# Mutating a minibinder against a RidA family protein

The target is a RidA family protein from Bacteroidota.

Target sequence: MKQLSILIISILTTTVLHAQQTQGTIQKEKWHWGNANNQDTSTGYAQALKVGNVLYISGTVARVVNEEGVKRVYSGLERTLKQYGLNFSHVVKENLYTTDIEAMKQFNYVRKQFYNGDFPAATWVQIARLFTADAKLEVELIAHFPQ

Starting minibinder: DLLDYFNFGGDDDDLGFNLEAIKKAGEEAAKKGEYAIFMQEETYDLALAFKKNKSKEEQDEFFKKLDEAEAKKGLSENDILKNFFDNFRFFYEQ

Structure prediction before any mutation:
């Protein structure tokens, strides 16, 4: 009787404490280029953030909008996707920011090769400036894990 | 400049890279909020230059030495160096 009551109380206490610790808290799994201290702590962002079955991917940049610059951006995005066992077929949303939209339209064939015919929802905009003055293209993604 | 990352006169156990220059560049990039750009762009550009300018034999020998250096705690214990060469290897294989 006393042993069973202690076990029941311990189980209930553990369950209640777990629920309190997770209530109102989003469970986040982060990835960074290297040590988190060099990106998250110093600059205040993660390169990728997993919440449930969704992966939010911070922007990857290039300093030139040409064949090699577009390859560089999408190779960097591929590096991030592969950290989670994903590829471009798991991408559902793309936001693309560039200082030269006409160059990006010209080099879209490079981007299309990475998607291999399975294209996400996408928004492209020309902007005056990115975070660093010499960045000319930035792409961010949202990807989903298979169920 | 990518040439700043090479040591052209190293001894037998030298990787042929200026490890101190890489560490310094990574530290400066972190201070500027540019660490992700450094780890992606510099390693990609270096991997491309390496593939273009080194023979296959030189490339294979480098990765043999890199594997040996990564087994030592010194290289694998420095976060910037570890991450730099992890990304370099990834982009080389693409």
């Amino acid at each position: 009787m006393k042993q069973l009551s202690i076990l029941i109380i311990s189980i209930l206490t553990t369950t209640v404490l777990h629920a309190q610790q997770t209530q109102g808290t989003i469970q986040k799994e982060k990835w960074h280029w290297g040590n988190a201290n060099n990106q998250d702590t110093s600059t205040g962002y993660a390169q990728a953030l997993k919440v449930g079955n969704v992966l939010y991917i911070s922007g990857t940049v290039a300093r030139v909008v040409n064949e090699e610059g577009v390859k560089r951006v999408y190779s960097g995005l591929e590096r991030t996707l592969k950290q989670y066992g994903l590829n471009f077929s798991h991408v559902v949303k793309e936001n693309l920011y560039t200082t030269d939209i006409e160059a990006m339209k010209q080099f879209n064939y490079v981007r299309k090769q990475f998607y291999n015919g399975d294209f996400p929802a996408a928004t492209w905009v020309q902007i005056a400036r990115l975070f660093t003055a010499d960045a000319k293209l930035e792409v961010e993604l949202i990807a989903h894990f298979p169920q | 400049d990518l040439l700043d990352y090479f040591n052209f006169g190293g001894d037998d156990d030298d990787l042929g890279f200026n490890l101190e220059a890489i560490k310094k560049a990574g530290e400066e990039a972190a201070k500027k909020g540019e660490y992700a750009i450094f780890m992606q762009e510099e390693t990609y550009d270096l991997a491309l230059a390496f593939k273009k300018n080194k023979s296959k034999e030189e490339q294979d020998e480098f990765f043999k030495k890199l594997d040996e250096a990564e087994a030592k705690k010194g290289l694998s214990e420095n976060d910037i160096l570890k991450n730099f060469f992890d990304n370099f290897r990834f982009f080389y294989e693409q």

Every structure and binding outcome described here is a computational prediction, not a measurement.

1. The first variant makes E41P and N83T in the starting binder, the initial working design. E41 forms a salt bridge with target R63 and touches R72, while N83 rests against target G34. Predicted binding is essentially unchanged, and neither mutation is kept. P41 meets target V61 and R72, and T83 adds W33, perhaps offsetting the lost bridge.

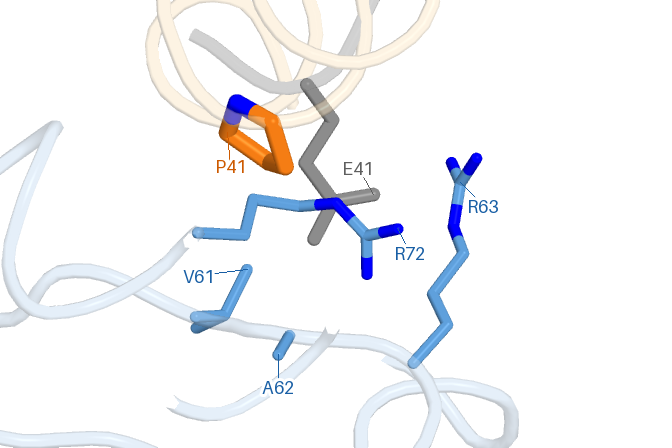
E41P near target V61, R63 and R72, with the old side chain gray, the new one orange and target residues blue. Dashes in these pictures mark polar contacts in a single prediction; the text counts only contacts that most of the models share.

2. Next come A30G and Y44F. A30 touches target N38, and Y44 lies along target R72 and S75, hydrogen-bonding to E68. The variant performs about equally in silico and is set aside. G30's backbone bonds to target S42, and F44 lies against K71, R72 and S75, suggesting that the tyrosine's hydroxyl is dispensable.

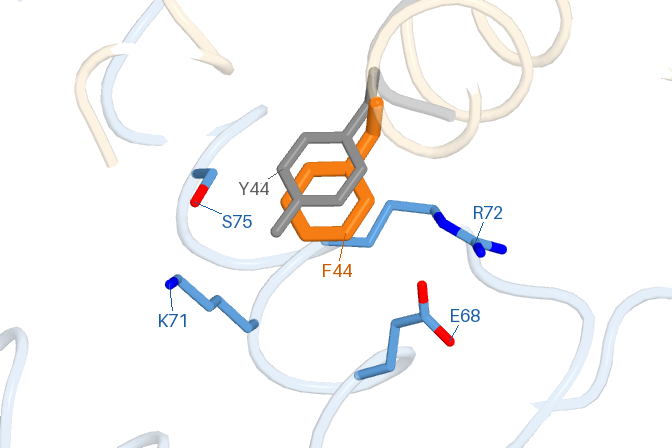
Y44F with target E68, K71, R72 and S75.

3. Q40F and L48K both alter binder helix 2, where Q40 sits among target W33, T60 and G76, and L48 touches target E68. The result is a predicted gain, and this becomes the working design. F40 retains those neighbors and adds R72, while K48 lies near the like-charged target K71. An aromatic ring filling the space beside W33 is the likelier benefit, though the mutations are not separated.

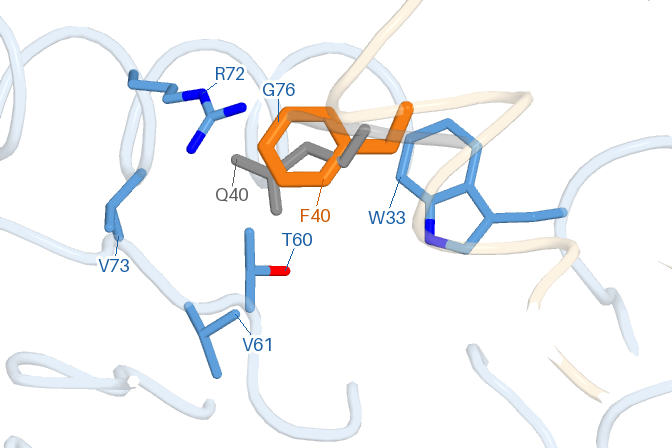
Q40F among target W33, T60, R72 and G76.

4. This variant combines E41D, T43S and D79Q. E41 now bridges target R63 and R72, whereas binder T43 and D79 have no lasting target contact. It is expected to be a stronger binder, so all three carry forward. D41 keeps only the R72 bridge, and S43 and Q79 remain unengaged. The contacts do not explain the gain.

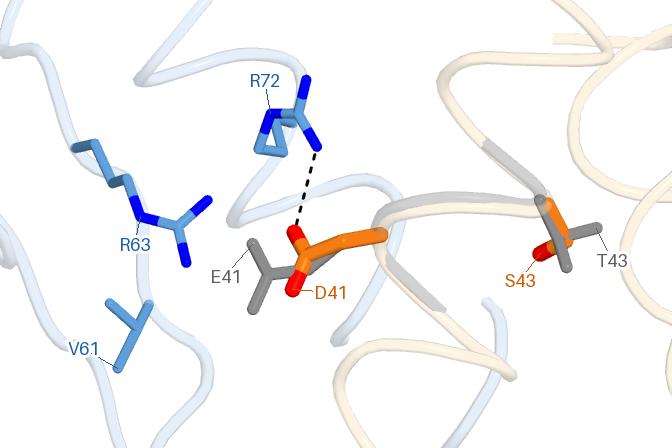
E41D and T43S with target V61, R63 and R72.

5. F40Q comes with F90D. F40 occupies the site beside target W33, and F90, on binder helix 4, covers target E78, R79 and K82. The modelled interface deteriorates sharply, and the variant is dropped. Q40 loses target T60 and G76 but bonds to R72's backbone, while D90 bridges to K82 and leaves E78. These polar links probably cannot replace the surface the rings buried.

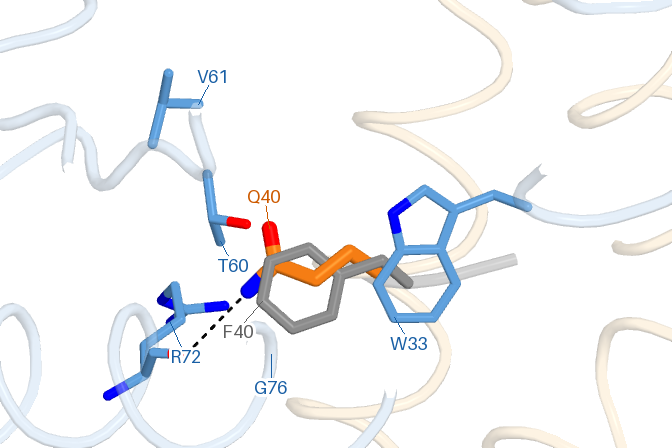
F40Q with target W33, T60, R72 and G76.

6. D45Y alters a helix 2 residue that forms a salt bridge with target R72. This mutation is predicted to weaken binding greatly and is discarded. No reliable bound arrangement emerges. Tyrosine removes the negative charge and adds bulk, either of which could be responsible.

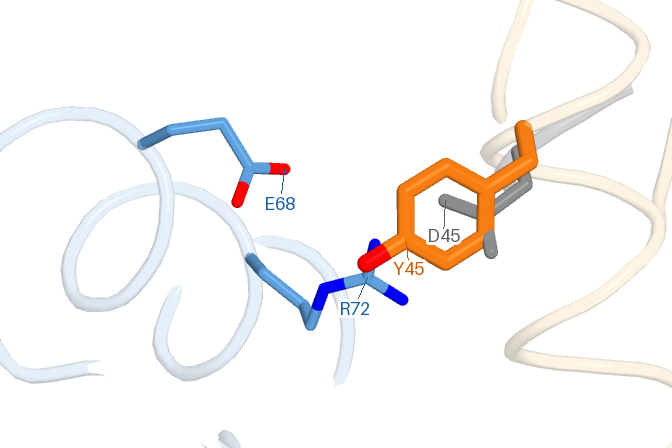
D45Y laid onto the earlier design's pose, with target E68 and R72.

7. Y44H is paired with F90M. Y44 rests on target R72 and S75, and F90 on target E78, R79 and K82. The pair underperforms badly in silico and is not kept. The binder cannot be placed with confidence. A smaller, more polar ring and a flexible chain may cover this target helix poorly, but their effects cannot be separated.

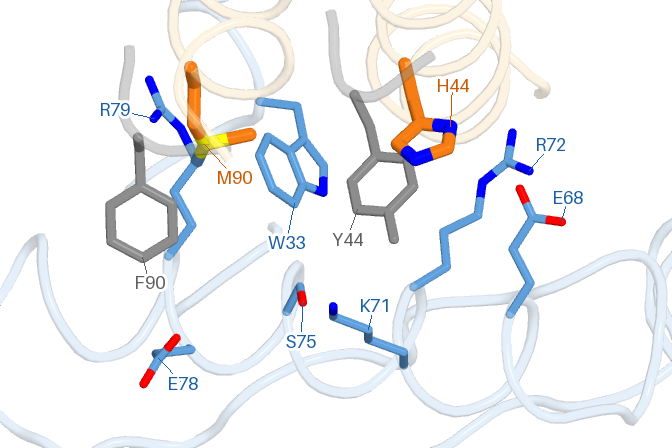
Y44H and F90M with target R72, S75, E78 and R79.

8. The mutations here are G33Y, K48N and Q94H. Binder loop residue G33 grazes target S42 and T43, K48 now bridges to target E68, and the terminal Q94 brushes target K71, S75 and E78. A predicted loss follows, leaving the working design in place. Y33 leans on S42, H94 only skims E78, and N48 disengages. The missing bridge may contribute, as may a lost hydrogen bond between binder N83 and target N35.

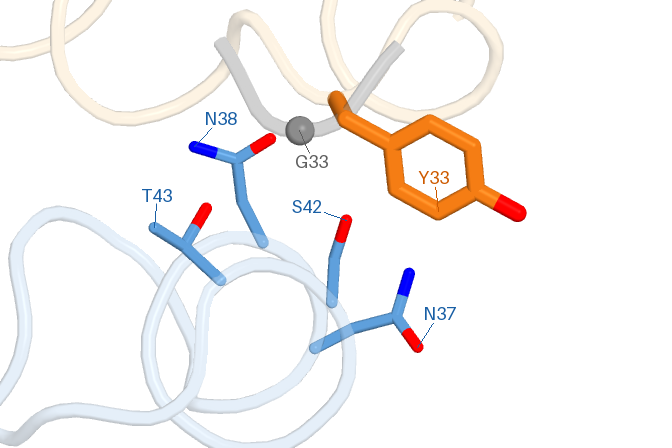
G33Y with target N38, S42 and T43.

9. I37D changes a helix 2 residue that has no persistent target contact in the working design. The variant outperforms that design in silico and replaces it. D37 makes no lasting contact either, so the contacts offer no explanation. Removing an exposed hydrophobic group or adding negative charge might help indirectly.

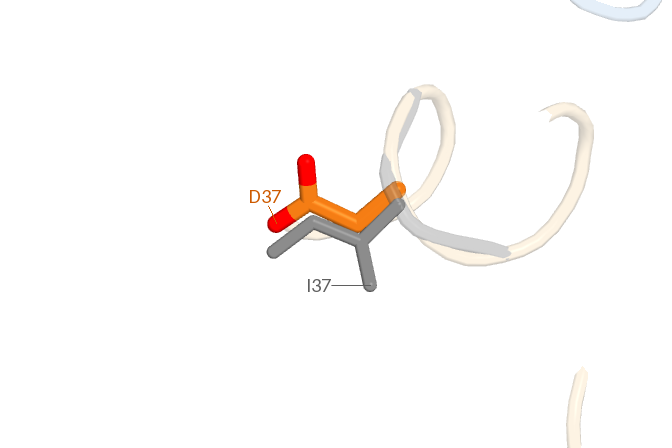
I37D, with no target residue close enough to be drawn.

10. D45G, N83H and F90V arrive together. D45 bridges to target R72, N83 hydrogen-bonds to target N35 and the G34 backbone, and F90 spans target E78, R79 and K82. This variant is expected to be a far weaker binder and is rejected. G45 loses contact, H83 touches the loop without hydrogen-bonding, and V90 reaches only R79. Each change could contribute, and glycine may also loosen the helix.

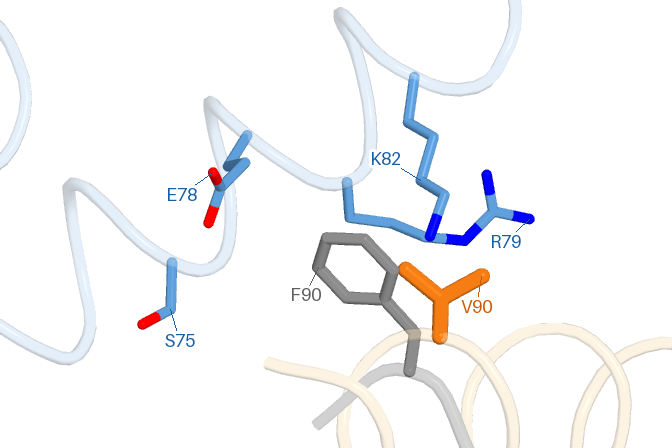
F90V with target S75, E78, R79 and K82.

11. Another variant carries G33N, M39T and F90E. Binder G33 skims target S42, M39 lies against target W33 and G34, and F90 covers its usual patch. The predicted loss is large, and none is retained. N33 bonds to target T43, T39 loses G34, and E90 bridges to K82 but leaves E78. As with aspartate, a charge pair at position 90 may be a poor exchange for the ring.

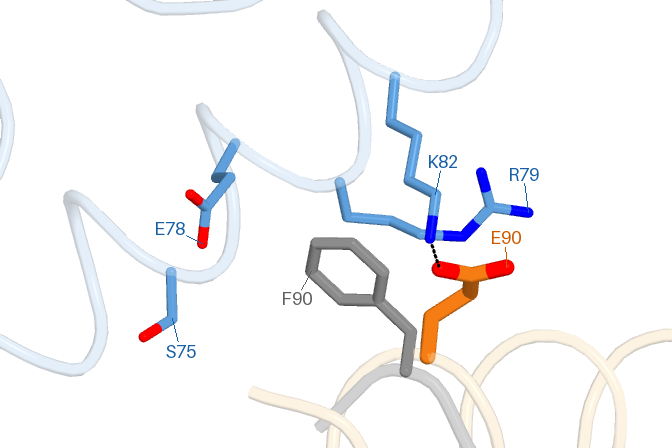
F90E with target E78, R79 and K82.

12. F40H and Y44E replace the helix 2 rings, F40 among target W33, T60, R72 and G76, and Y44 along R72 and S75. Together they are predicted to weaken binding severely, so both rings stay. H40 bonds to R72's backbone but loses T60, while E44 bridges to R72 and bonds to S75. Despite its polar residues, this surface seems to favor broad nonpolar coverage.

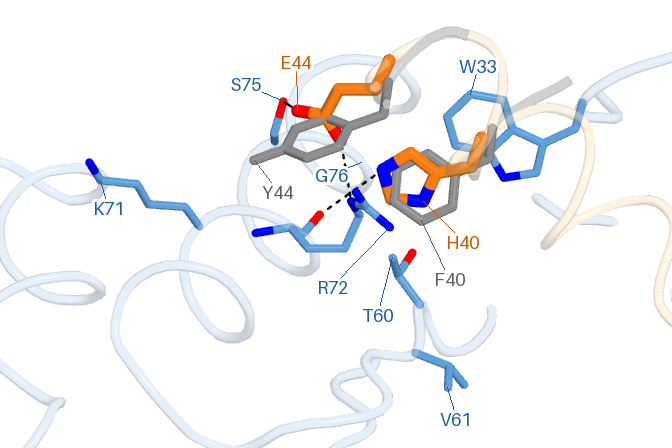
F40H and Y44E with target W33, T60, R72 and S75.

13. D41Q joins F90L and F91D. D41 pairs with target R72, F90 covers target E78, R79 and K82, and F91 lies over target S75, G76 and R79. The modelled interface deteriorates greatly, and the variant is abandoned. The binder shifts, Q41 turns to target V61, L90 touches only R79, and D91 bridges to R79. Glycine leaves room for a ring to approach closely, which may be why aspartate suits position 91 poorly, though all three changes could matter.

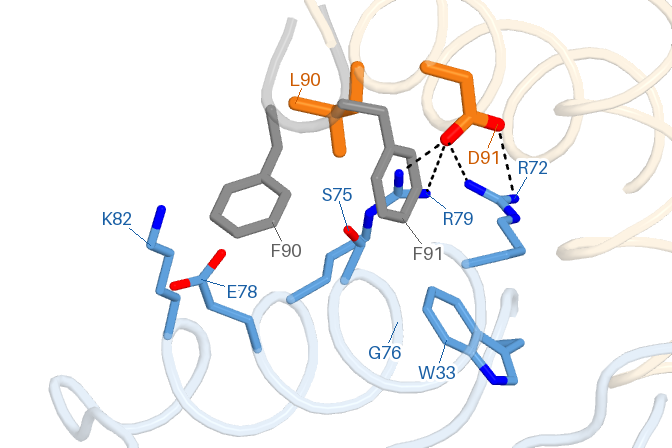
F90L and F91D with target S75, G76, E78, R79 and K82.

14. Y35D and N87E alter separate helices. Binder Y35 touches target A36 and N38, and N87 sits against target W33 while hydrogen-bonding to R79. A much weaker binder is expected, and the working design stands. D35 loses N38, and E87 forms a salt bridge with R79. Lost tyrosine packing or a charge crowded against W33 could outweigh that bridge.

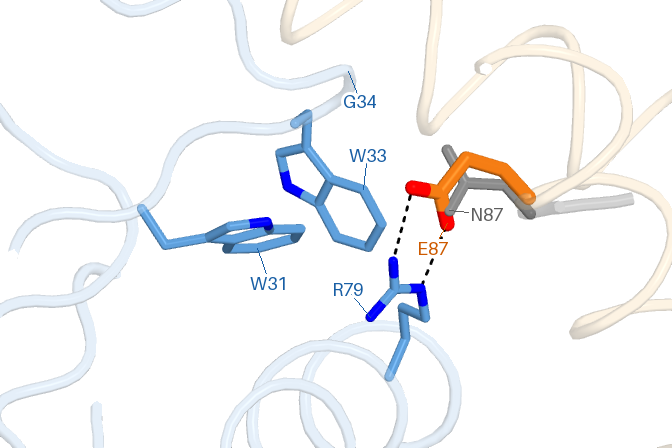
N87E with target W33, G34 and R79.

15. D45Q and N87D exchange acid and amide in opposite directions. D45 pairs with target R72, and N87 contacts target W33 and R79. The variant underperforms heavily in silico and is dropped. Its placement on the target is uncertain. Losing the charge at 45 or placing an acid at 87 could be the cause, and both would fit the earlier variants.

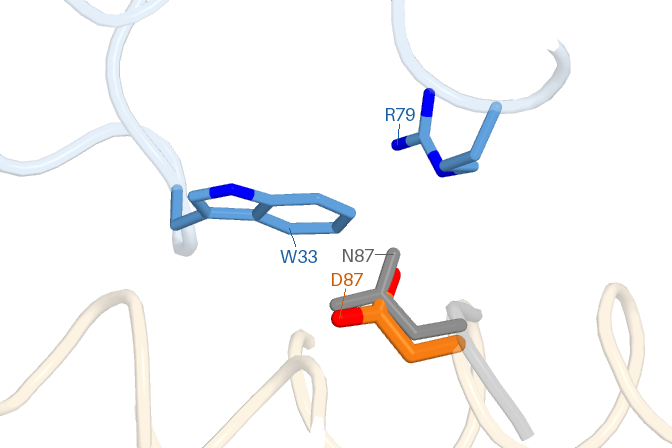
N87D laid onto the earlier design's pose, with target W33 and R79.

16. M39S, Y44L and K48L all fall on helix 2. M39 touches target W33 and G34, Y44 touches target R72 and S75, and K48 now has no stable partner. They bring a large predicted loss and are discarded. The model finds no dependable binding position, possibly because the smaller side chains at 39 and 44 bury too little surface.

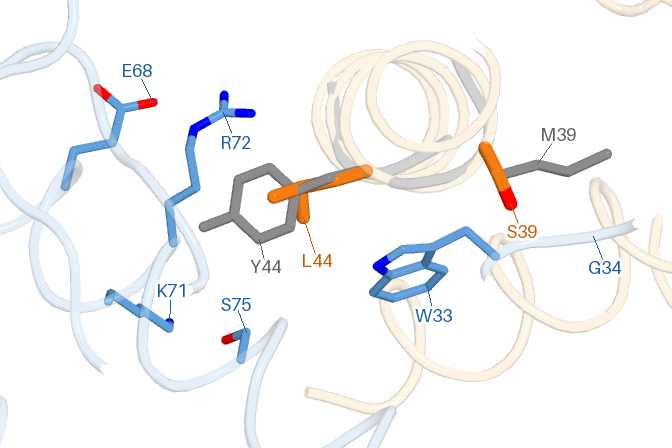
Y44L and M39S with target W33, G34, R72 and S75.

17. Y44M alone changes the residue lying along target R72 and S75. It is predicted to weaken binding drastically, so tyrosine stays. Again no trustworthy complex emerges. Since phenylalanine was tolerated in an earlier background, while variants with histidine, glutamate or leucine also fared poorly, this position probably needs a flat, six-membered aromatic ring.

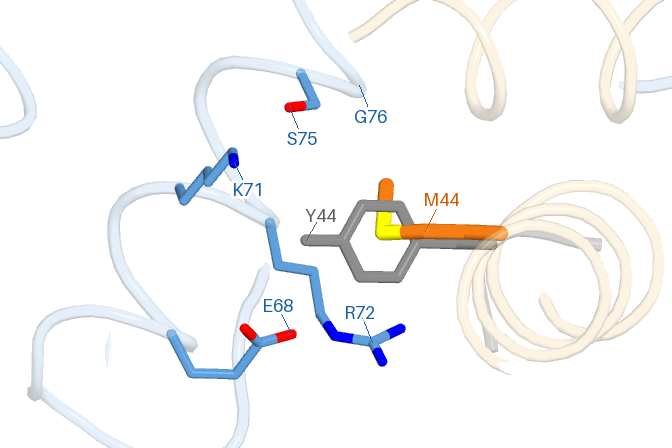
Y44M with target E68, K71, R72 and S75.

The best design overall is variant 9, which carries I37D, Q40F, E41D, T43S, L48K and D79Q. It has a confidently modelled interface and is expected to be a far stronger binder than the start.

Final minibinder: DLLDYFNFGGDDDDLGFNLEAIKKAGEEAAKKGEYADFMFDESYDLAKAFKKNKSKEEQDEFFKKLDEAEAKKGLSENQILKNFFDNFRFFYEQ

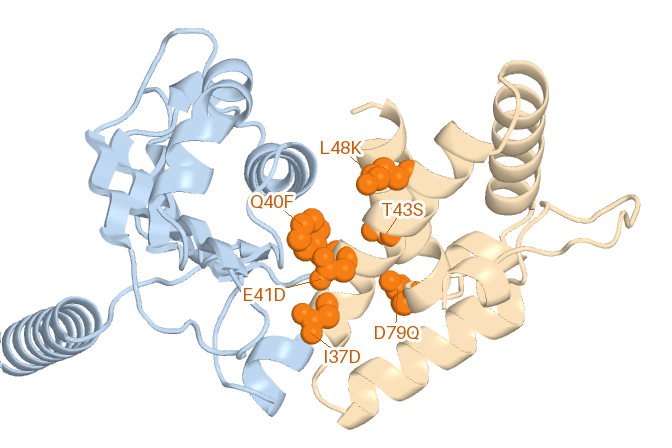
The final complex, with the target pale blue, the binder pale orange and side chains that differ from the start as orange spheres.

Against this target, the predictions favor aromatic side chains spread across the W33 loop and the helix bearing R72 and R79. Binder F40 fills the site between target W33, T60, R72 and G76, and Y44 lies along R72 and S75. Binder F90 and F91 continue that coverage from target S75 to K82, while binder Y35 and M39 meet the loop region. Around these, the predictions favor aspartates at binder 41 and 45 facing target R72, neutral asparagines at 83 and 87 bonding to target N35 and R79, and aspartate over isoleucine at 37.

They argue against removing D45, making position 87 acidic, or trading the interface rings for smaller or charged side chains, even when a salt bridge results. Of these warnings, only those at 44 and 45 are backed by single mutations, and the others are inferred from combinations.